# Fitting a minibinder to an archaeal tRNA CCA-pyrophosphorylase

The surface considered here belonged to an archaeal tRNA CCA-pyrophosphorylase, possibly a single domain of it. It spanned short helices and loops near the start and middle of the chain, together with a helix near its end, and it mixed hydrophobic side chains with charged ones. The binder was a helical protein of 63 residues.

Target sequence: MIEVTLITGRTIGQGITIDEKCEEEYVKEVAICELNVKDMEKLGIEDGDVIRVSTQEGEVFVFAKASENVGKGTAFMPLGVWVNAIIPKGTDSTGMPTFKGIRARVEPAKGEEVLSAEKLIGRIINED

Starting binder: QEITIEELEKAMSDDEEARKVFERMKEEYPNAKHKLKIMERIMNKVKGKKPEKAFFLLLGLFQ

Here is the predicted structure of the unmutated complex.
């Protein structure tokens, strides 16, 4: 387990083409968490491994992705359904990548499922 | 981007308000037909439970 500062923003893969993709491709592009390679080595994870990202708001399972543009102790998640499951409502909801970042925990979660947007939202709303 | 939290909360519990919200979203996001269908299914499943949280999660589809 590592603690990180979680930031979010719009990605190139989310552009106009995401509306034309099937739900499975949408999950692969948006249900990700970008990490520094050294932090991934500490966790013992590789690209495409399922990880748990958790905050005071909740937890979510997403795919890990190595990124040279993410510093050690930082995690980046695309704007979308998965990051919205774990960030406060007062964070910029208009899609602008300007919120300050929040403390999060990241840990391996091999064997867990990355849910579709519909399943994730339904679980969060109906389980509470 | 001008749809308010209050408007979507009303849409979660009122068919006429849901129609108004969908029509506005279709005009603002003309290429989002797939996402709008997913949003409609989710709204029906949650039946107005936790409307503020449901709204926040649903906004993720359009980001």
């Amino acid at each position: 387990m590592i603690e990180v500062t979680l930031i979010t923003g719009r990605t190139i893969g989310q552009g106009i083409t995401i509306d034309e993709k099937c739900e499975e491709e949408y999950v692969k592009e948006v249900a990700i968490c970008e990490l520094n390679v050294k932090d991934m080595e500490k966790l013992g994870i590789e690209d495409g491994d399922v990880i748990r990202v958790s905050t005071q708001e909740g937890e979510v399972f997403v795919f890990a992705k190595a990124s040279e543009n993410v510093g050690k102790g930082t995690a980046f998640m695309p704007l979308g359904v998965w990051v919205n499951a774990i960030i406060p409502k007062g964070t910029d909801s208009t899609g602008m990548p300007t919120f300050k970042g929040i403390r999060a925990r990241v840990e391996p979660a091999k064997g867990e499922e990355v849910l579709s947007a519909e399943k994730l939202i339904g679980r969060i709303i109906n389980e509470d | 981007q001008e749809i308010t939290i209050e408007e979507l909360e009303k849409a979660m519990s009122d068919d006429e308000e849901a129609r108004k919200v969908f029509e506005r979203m279709k005009e603002e996001y003309p290429n989002a037909k797939h996402k709008l269908k997913i949003m409609e299914r989710i709204m029906n499943k949650v039946k107005g439970k936790k409307p503020e949280k449901a709204f926040f999660l649903l906004l993720g589809l359009f980001q």

No binding was measured; every structure and outcome below is a computed prediction. Each candidate was made from the best design so far and compared with it. Mutated positions always belong to the binder.

## The binder's third and fourth helices

The first candidate changed L to R at position 57, in helix 4. The starting design could not be placed reliably on the target, so L57 had no established partners. The variant was predicted to be the weaker binder and was dropped. Its placement was also uncertain, leaving no contacts to explain the result.

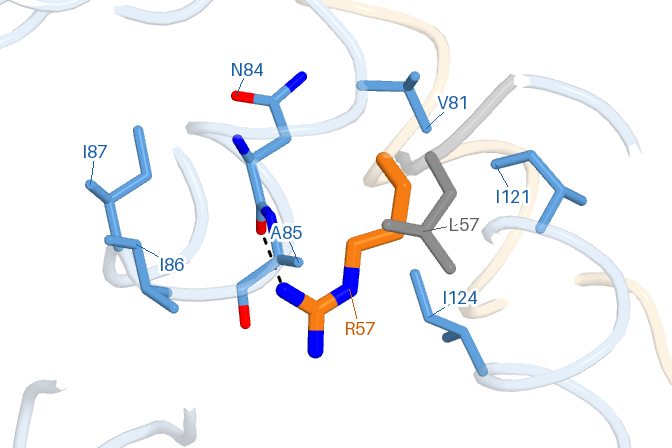
L to R at position 57 near target V81, N84, A85 and I121, with the old side chain gray, the new one orange and target residues blue. These views use one predicted model apiece and draw its polar contacts as dashes; the text follows the consensus of the predictions, so the two can differ.

The next candidate changed G to M at position 60, likewise without known partners. Predicted affinity decreased, and the starting design was kept. The binding mode remained unresolved, so the cause was unclear.

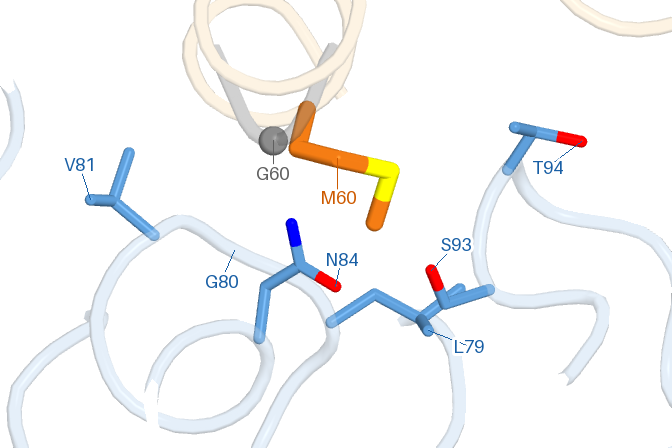
G to M at position 60, near target L79, G80, V81 and N84.

In helix 3, H was changed to W at position 34, another residue with no assigned contacts. The modelled interaction was greatly strengthened, and this became the best design so far. The binder now had a defined position: W34 lay against target C22, E23 and Y26 and hydrogen-bonded to the backbone of target I18 and D19. The broad indole ring, with its hydrogen-bond donor, probably supplied an anchor that the smaller histidine could not.

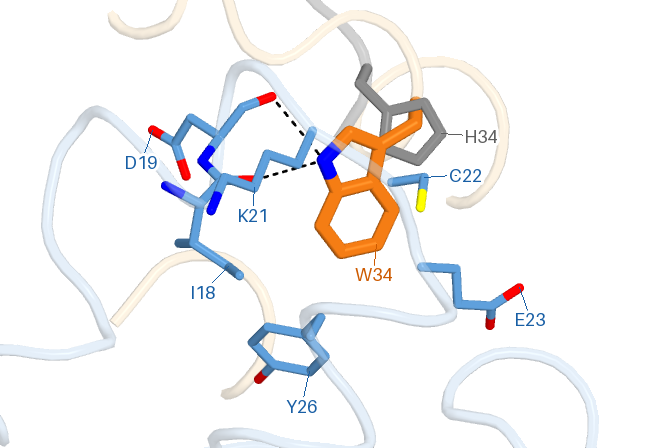
H to W at position 34, with target I18, D19, C22, E23 and Y26.

## Position 53 and the amino terminus

The following candidate combined I to L at position 3 with K to R at position 53. I3 had no lasting target contact, while K53 touched target A85 and I124 and hydrogen-bonded to the backbone of target E57 and A85. The variant was the stronger predicted binder, and both mutations were kept. R53 retained the A85 bond and I124 contact and formed a salt bridge with target E127; L3 stayed off the interface. Arginine's longer reach was a plausible cause, although the mutations were not tested separately.

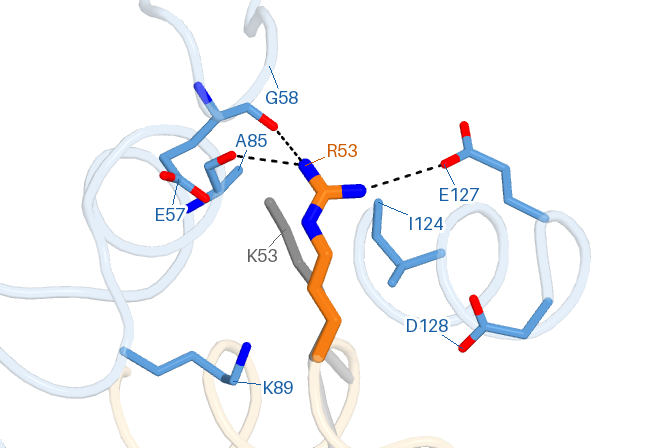
K to R at position 53, with target E57, A85, I124 and E127.

R was then changed to Q at position 53, replacing the side chain that engaged target A85, I124 and E127. Computed affinity decreased, so arginine stayed. Q53 kept only the I124 contact, although binder W34 gained contacts with target K21. A shorter, neutral side chain apparently could not replace arginine's polar interactions.

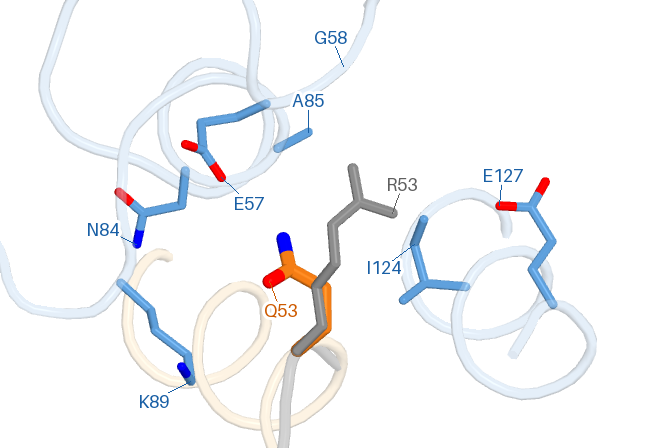
R to Q at position 53, with target A85, I124 and E127.

Next came E to P at position 2, a loop residue without steady target contact. The predicted interaction was about the same, and the mutation was not adopted. P2 also stayed clear of the target. New contacts elsewhere, from binder W34 to target K21 and binder E52 to target K89, brought no evident benefit.

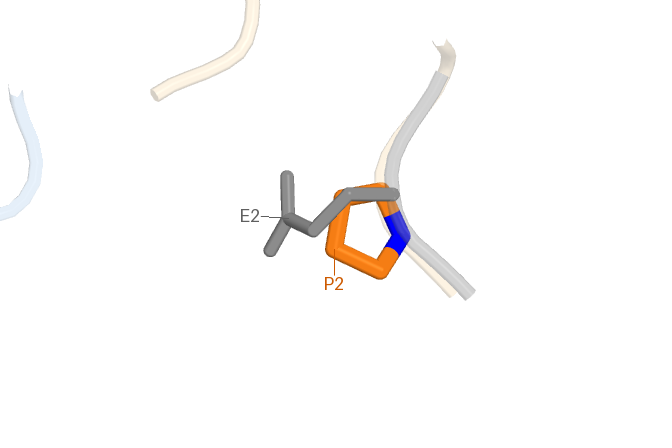
E to P at position 2, with no target residue close enough to be drawn.

## The helical binding face

One candidate changed N to Q at position 31, I to V at 38, R to K at 41 and L to Y at 61. On the target, N31 had touched E20; I38, E23 and E118; R41, E118, including a salt bridge; and L61, Y26 and V81. The variant was predicted to bind far more weakly and was discarded. Y61 added a hydrogen bond to target E23, but V38 lost that residue, K41 kept only its salt bridge, and binder I42 lost target I125. Thinner packing along helix 3 may have outweighed the gains, though no single mutation could be blamed.

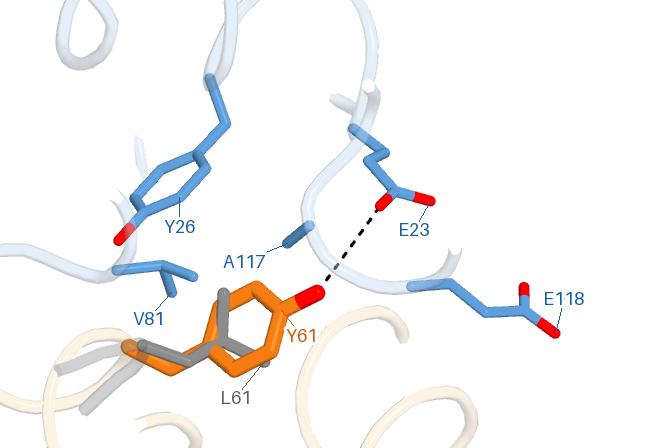
L to Y at position 61, with target E23, Y26, V81 and A117.

Another changed E to P at position 2, P to N at 51, L to A at 57 and L to I at 59. L57 had rested against target V81, N84, A85, L120 and I121; P51 and L59 had only grazed target D128 and N84, respectively, and E2 made no steady contact. Predicted affinity increased, and all four mutations were carried forward. A57, N51 and I59 made only light contacts, while binder Q63 gained a hydrogen bond to target N84. A small residue at 57 may have let the helix settle better, consistent with the earlier arginine result, but its effect was not isolated.

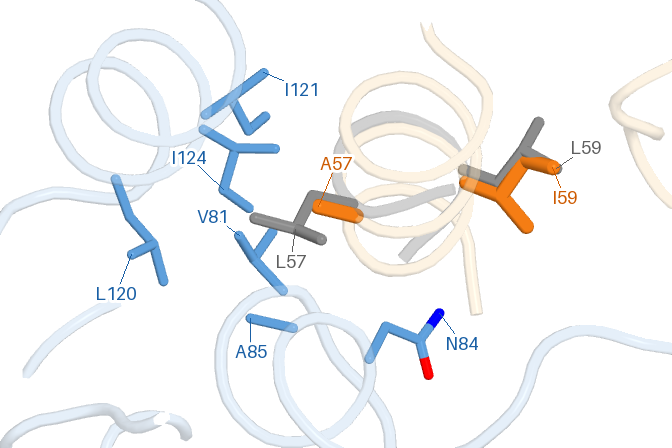
L to A at position 57 and L to I at 59, with target V81, N84, A85 and I121.

R to K at position 41 was then paired with L to D at position 58. R41 had packed and paired with target E118, and L58 had lain against target I121. The modelled interaction was greatly weakened, and the pair was rejected. The binder no longer had a dependable placement. A carboxylate facing isoleucine was probably costly, although the lysine could also have contributed.

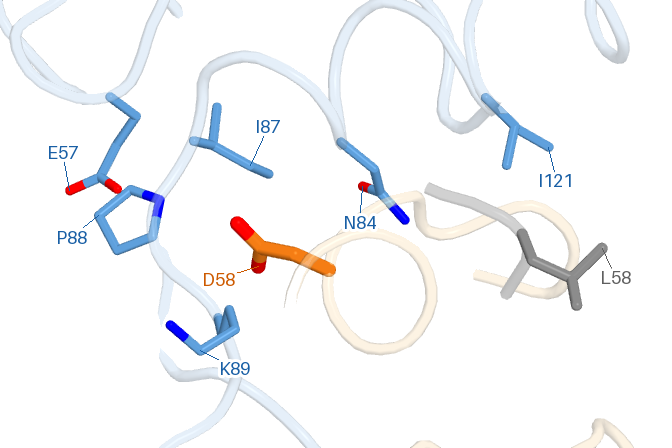
L to D at position 58, superimposed on the earlier pose, with target I121 among the residues drawn.

A single mutation changed F to L at position 56. F56 had contacted target N84, I87, P88 and K89, with a backbone hydrogen bond to N84. The variant was predicted to be neither clearly stronger nor weaker, so phenylalanine remained. L56 kept the hydrogen bond and traded I87 and P88 for target P97, while binder R53 moved its salt bridge from target E127 to E57. This patch seemed to accept either hydrophobic side chain.

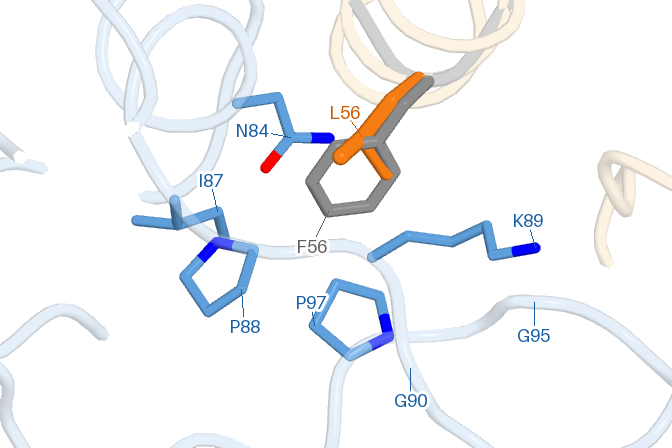
F to L at position 56, with target N84, I87, P88, K89 and P97.

## Position 34, its neighbours and the end of helix 4

The next candidate changed P to V at position 30, N to H at 31, W to Q at 34 and N to A at 51. P30 had no steady partner, N31 touched target D19, W34 covered target C22, E23 and Y26, and N51 brushed target I124, I125 and D128. Computed affinity fell sharply, and none of the mutations was kept. The binding mode became uncertain. Loss of tryptophan was the likeliest cause, given its earlier effect alone.

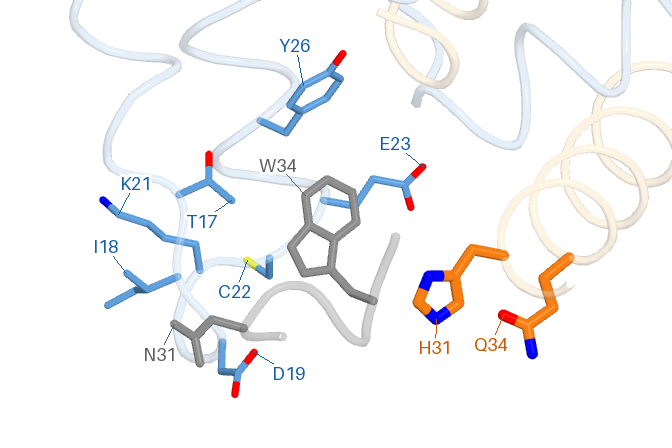
W to Q at position 34 and N to H at 31, superimposed on the earlier pose, with target D19, C22, E23 and Y26.

N was changed to Y at position 31 alone, where asparagine had touched target D19. The predicted interaction was weakened, and asparagine was retained. Y31 found no stable partner, suggesting that a bulky ring fitted this polar edge poorly.

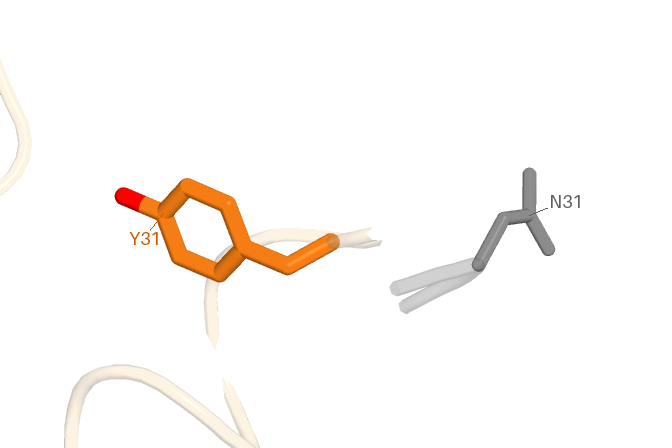
N to Y at position 31, with the earlier binder superimposed on the new pose and no target residue close enough to be drawn.

A further candidate changed P to I at position 2, P to H at 30, W to E at 34 and L to M at 58. Neither proline had a lasting target contact; W34 had met target C22, E23 and Y26, and L58 target I121. This was a much weaker binder in the prediction and was set aside. Again, no reliable placement emerged. Glutamate at 34 would remove the ring and bring negative charge near target D19 and E23, a likely contributor among the four mutations.

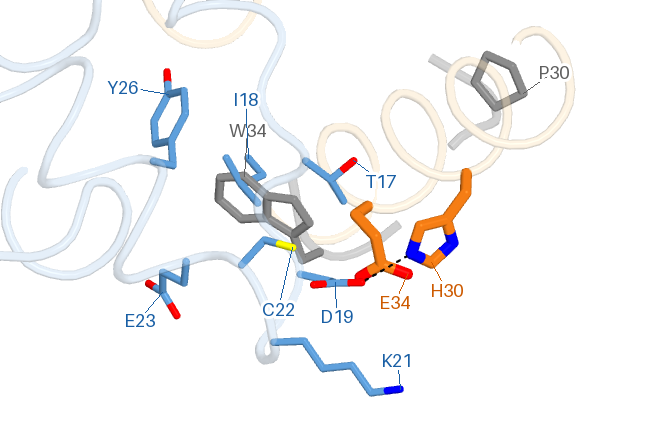
W to E at position 34 and P to H at 30, with target D19, C22, E23 and Y26.

G to N at position 60 was combined with L to F at position 61. The G60 backbone had hydrogen-bonded to target Y26, and L61 had touched target Y26 and V81. Modelled affinity dropped steeply, and both were rejected. N60 met target G80 and F61 additionally reached target A117 and I121, but the Y26 hydrogen bond disappeared. So did the bond from binder F56 to target N84 and the salt bridge from binder R53 to target E127. Added bulk may have pushed helix 4 out of its seat.

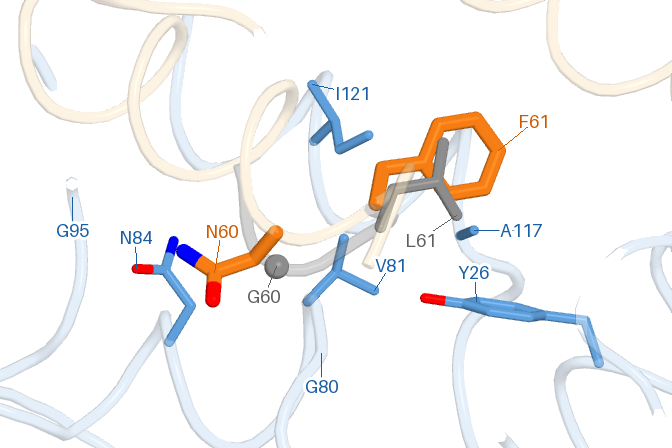
G to N at position 60 and L to F at 61, with target Y26, G80, V81, A117 and I121.

K to L at position 35 was tried with N to I at position 51. K35 had lightly touched target Y26, and N51 target I124, I125 and D128. The computed interaction was weakened, and the pair was dropped. The binder shifted: L35 grazed target I18, I51 grazed target I125, and binder W34 left target E23 and Y26 for E118. Displacement of that anchor may explain the loss, but the contacts did not show which mutation caused it.

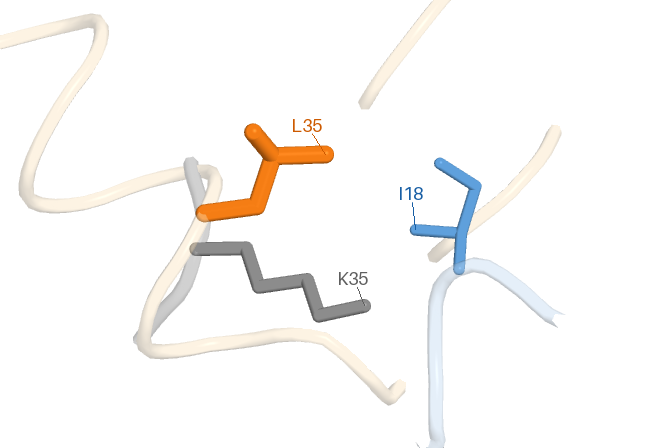
K to L at position 35, with the earlier binder superimposed on the new pose and target I18 drawn.

## The flank along the target's C-terminal helix

Another candidate changed R to N at position 41, I to A at 42, E to K at 52 and R to K at 53. On the target, R41 had paired with E118, I42 had covered I121 and I125, E52 had touched K89, and R53 had engaged E57, A85, I124 and E127. The variant was the weaker predicted binder and was not kept. N41 still hydrogen-bonded to E118, but both arginines' salt bridges were gone, A42 made only faint contact, and K52 left K89. Poorer charge pairing and reduced hydrophobic cover probably both mattered.

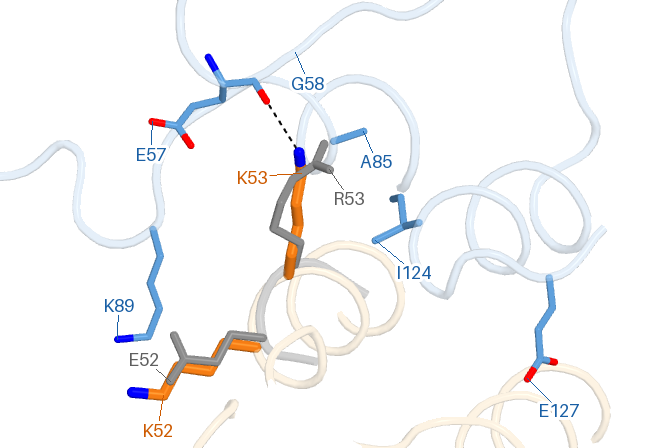
R to K at position 53 and E to K at 52, with target E57, A85, K89, I124 and E127.

R to N at position 41 and R to K at 53 were also combined with I to L at 38 and L to A at 58. The arginines had bridged to target E118 and E127, I38 had touched target E23 and E118, and L58 target I121. Predicted affinity decreased, leaving the best design so far unchanged. Both salt bridges vanished, L38 exchanged E23 for target A117, and A58 scarcely reached I121. The shared loss of the arginines suggested a common cause with the previous candidate, without proving it.

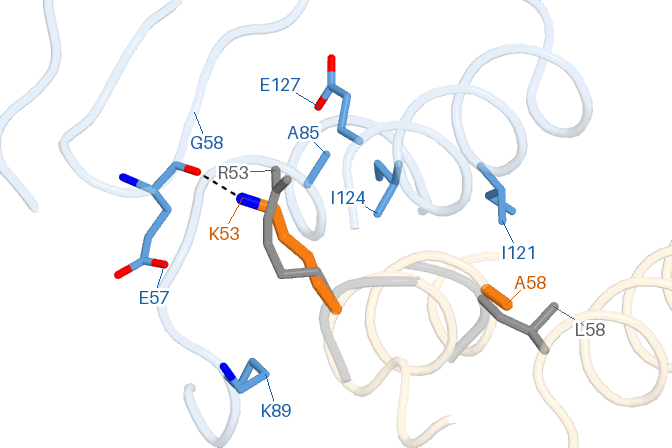
R to K at position 53 and L to A at 58, with target E57, A85, I121, I124 and E127.

The next set comprised N to L at position 51, E to Q at 52, F to L at 56 and L to I at 61. On the target, N51 had brushed I124, I125 and D128; E52 had touched K89; F56, N84 and the I87–K89 loop; and L61, Y26 and V81. The modelled interaction was greatly weakened, and the set was discarded. L51 and Q52 had no steady partners, L56 only skimmed target N84 and G95, and I61 moved onto target I121, with a backbone bond to Y26. Since leucine at 56 had been tolerated alone, the other mutations or their combination were probably responsible.

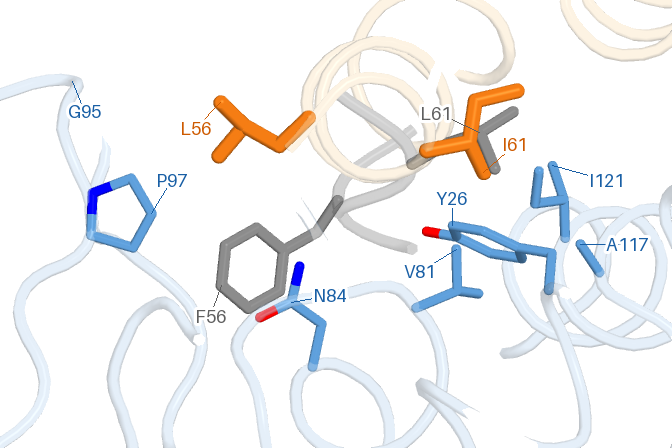
F to L at position 56 and L to I at 61, with target Y26, V81, N84, G95 and I121.

## What the target's surface favors

The best design overall carried P2, L3, W34, N51, R53, A57 and I59. It had a confidently modelled interface and was predicted to bind far better than the starting design.

Final binder: QPLTIEELEKAMSDDEEARKVFERMKEEYPNAKWKLKIMERIMNKVKGKKNERAFFALIGLFQ

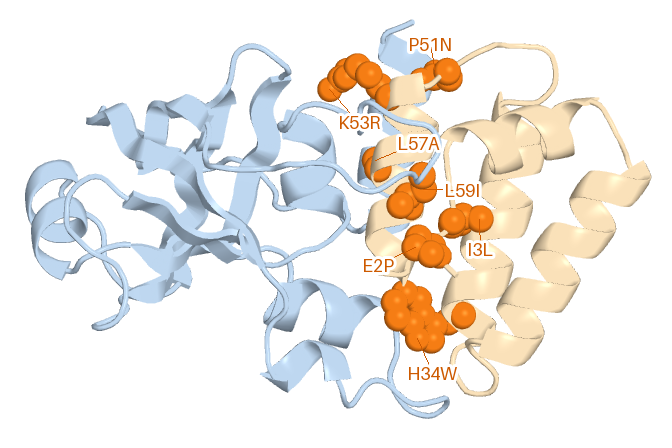
The whole final complex, with the target pale blue, the binder pale orange and side chains that differ from the start as orange spheres.

The predictions favored, above all, tryptophan at binder position 34, against target C22, E23 and Y26, with the small, polar N31 beside target D19. They also favored arginine at 53, reaching target E127 and the A85 backbone, and a hydrophobic residue at 56, either F or L, beside target N84 and K89.

Evidence from combined mutations was less certain. It favored binder R41 and I38 against target E118, binder I42 and L58 over the target's I121 and I125 patch, and binder L61 against target Y26 and V81. Alanine at 57 and glycine at 60 appeared to suit the close approach of helix 4.

The predictions argued against smaller polar residues at 34, a bulky ring at 31, negative charge at 58, shorter replacements for the arginines at 41 and 53, and added bulk at 60 and 61.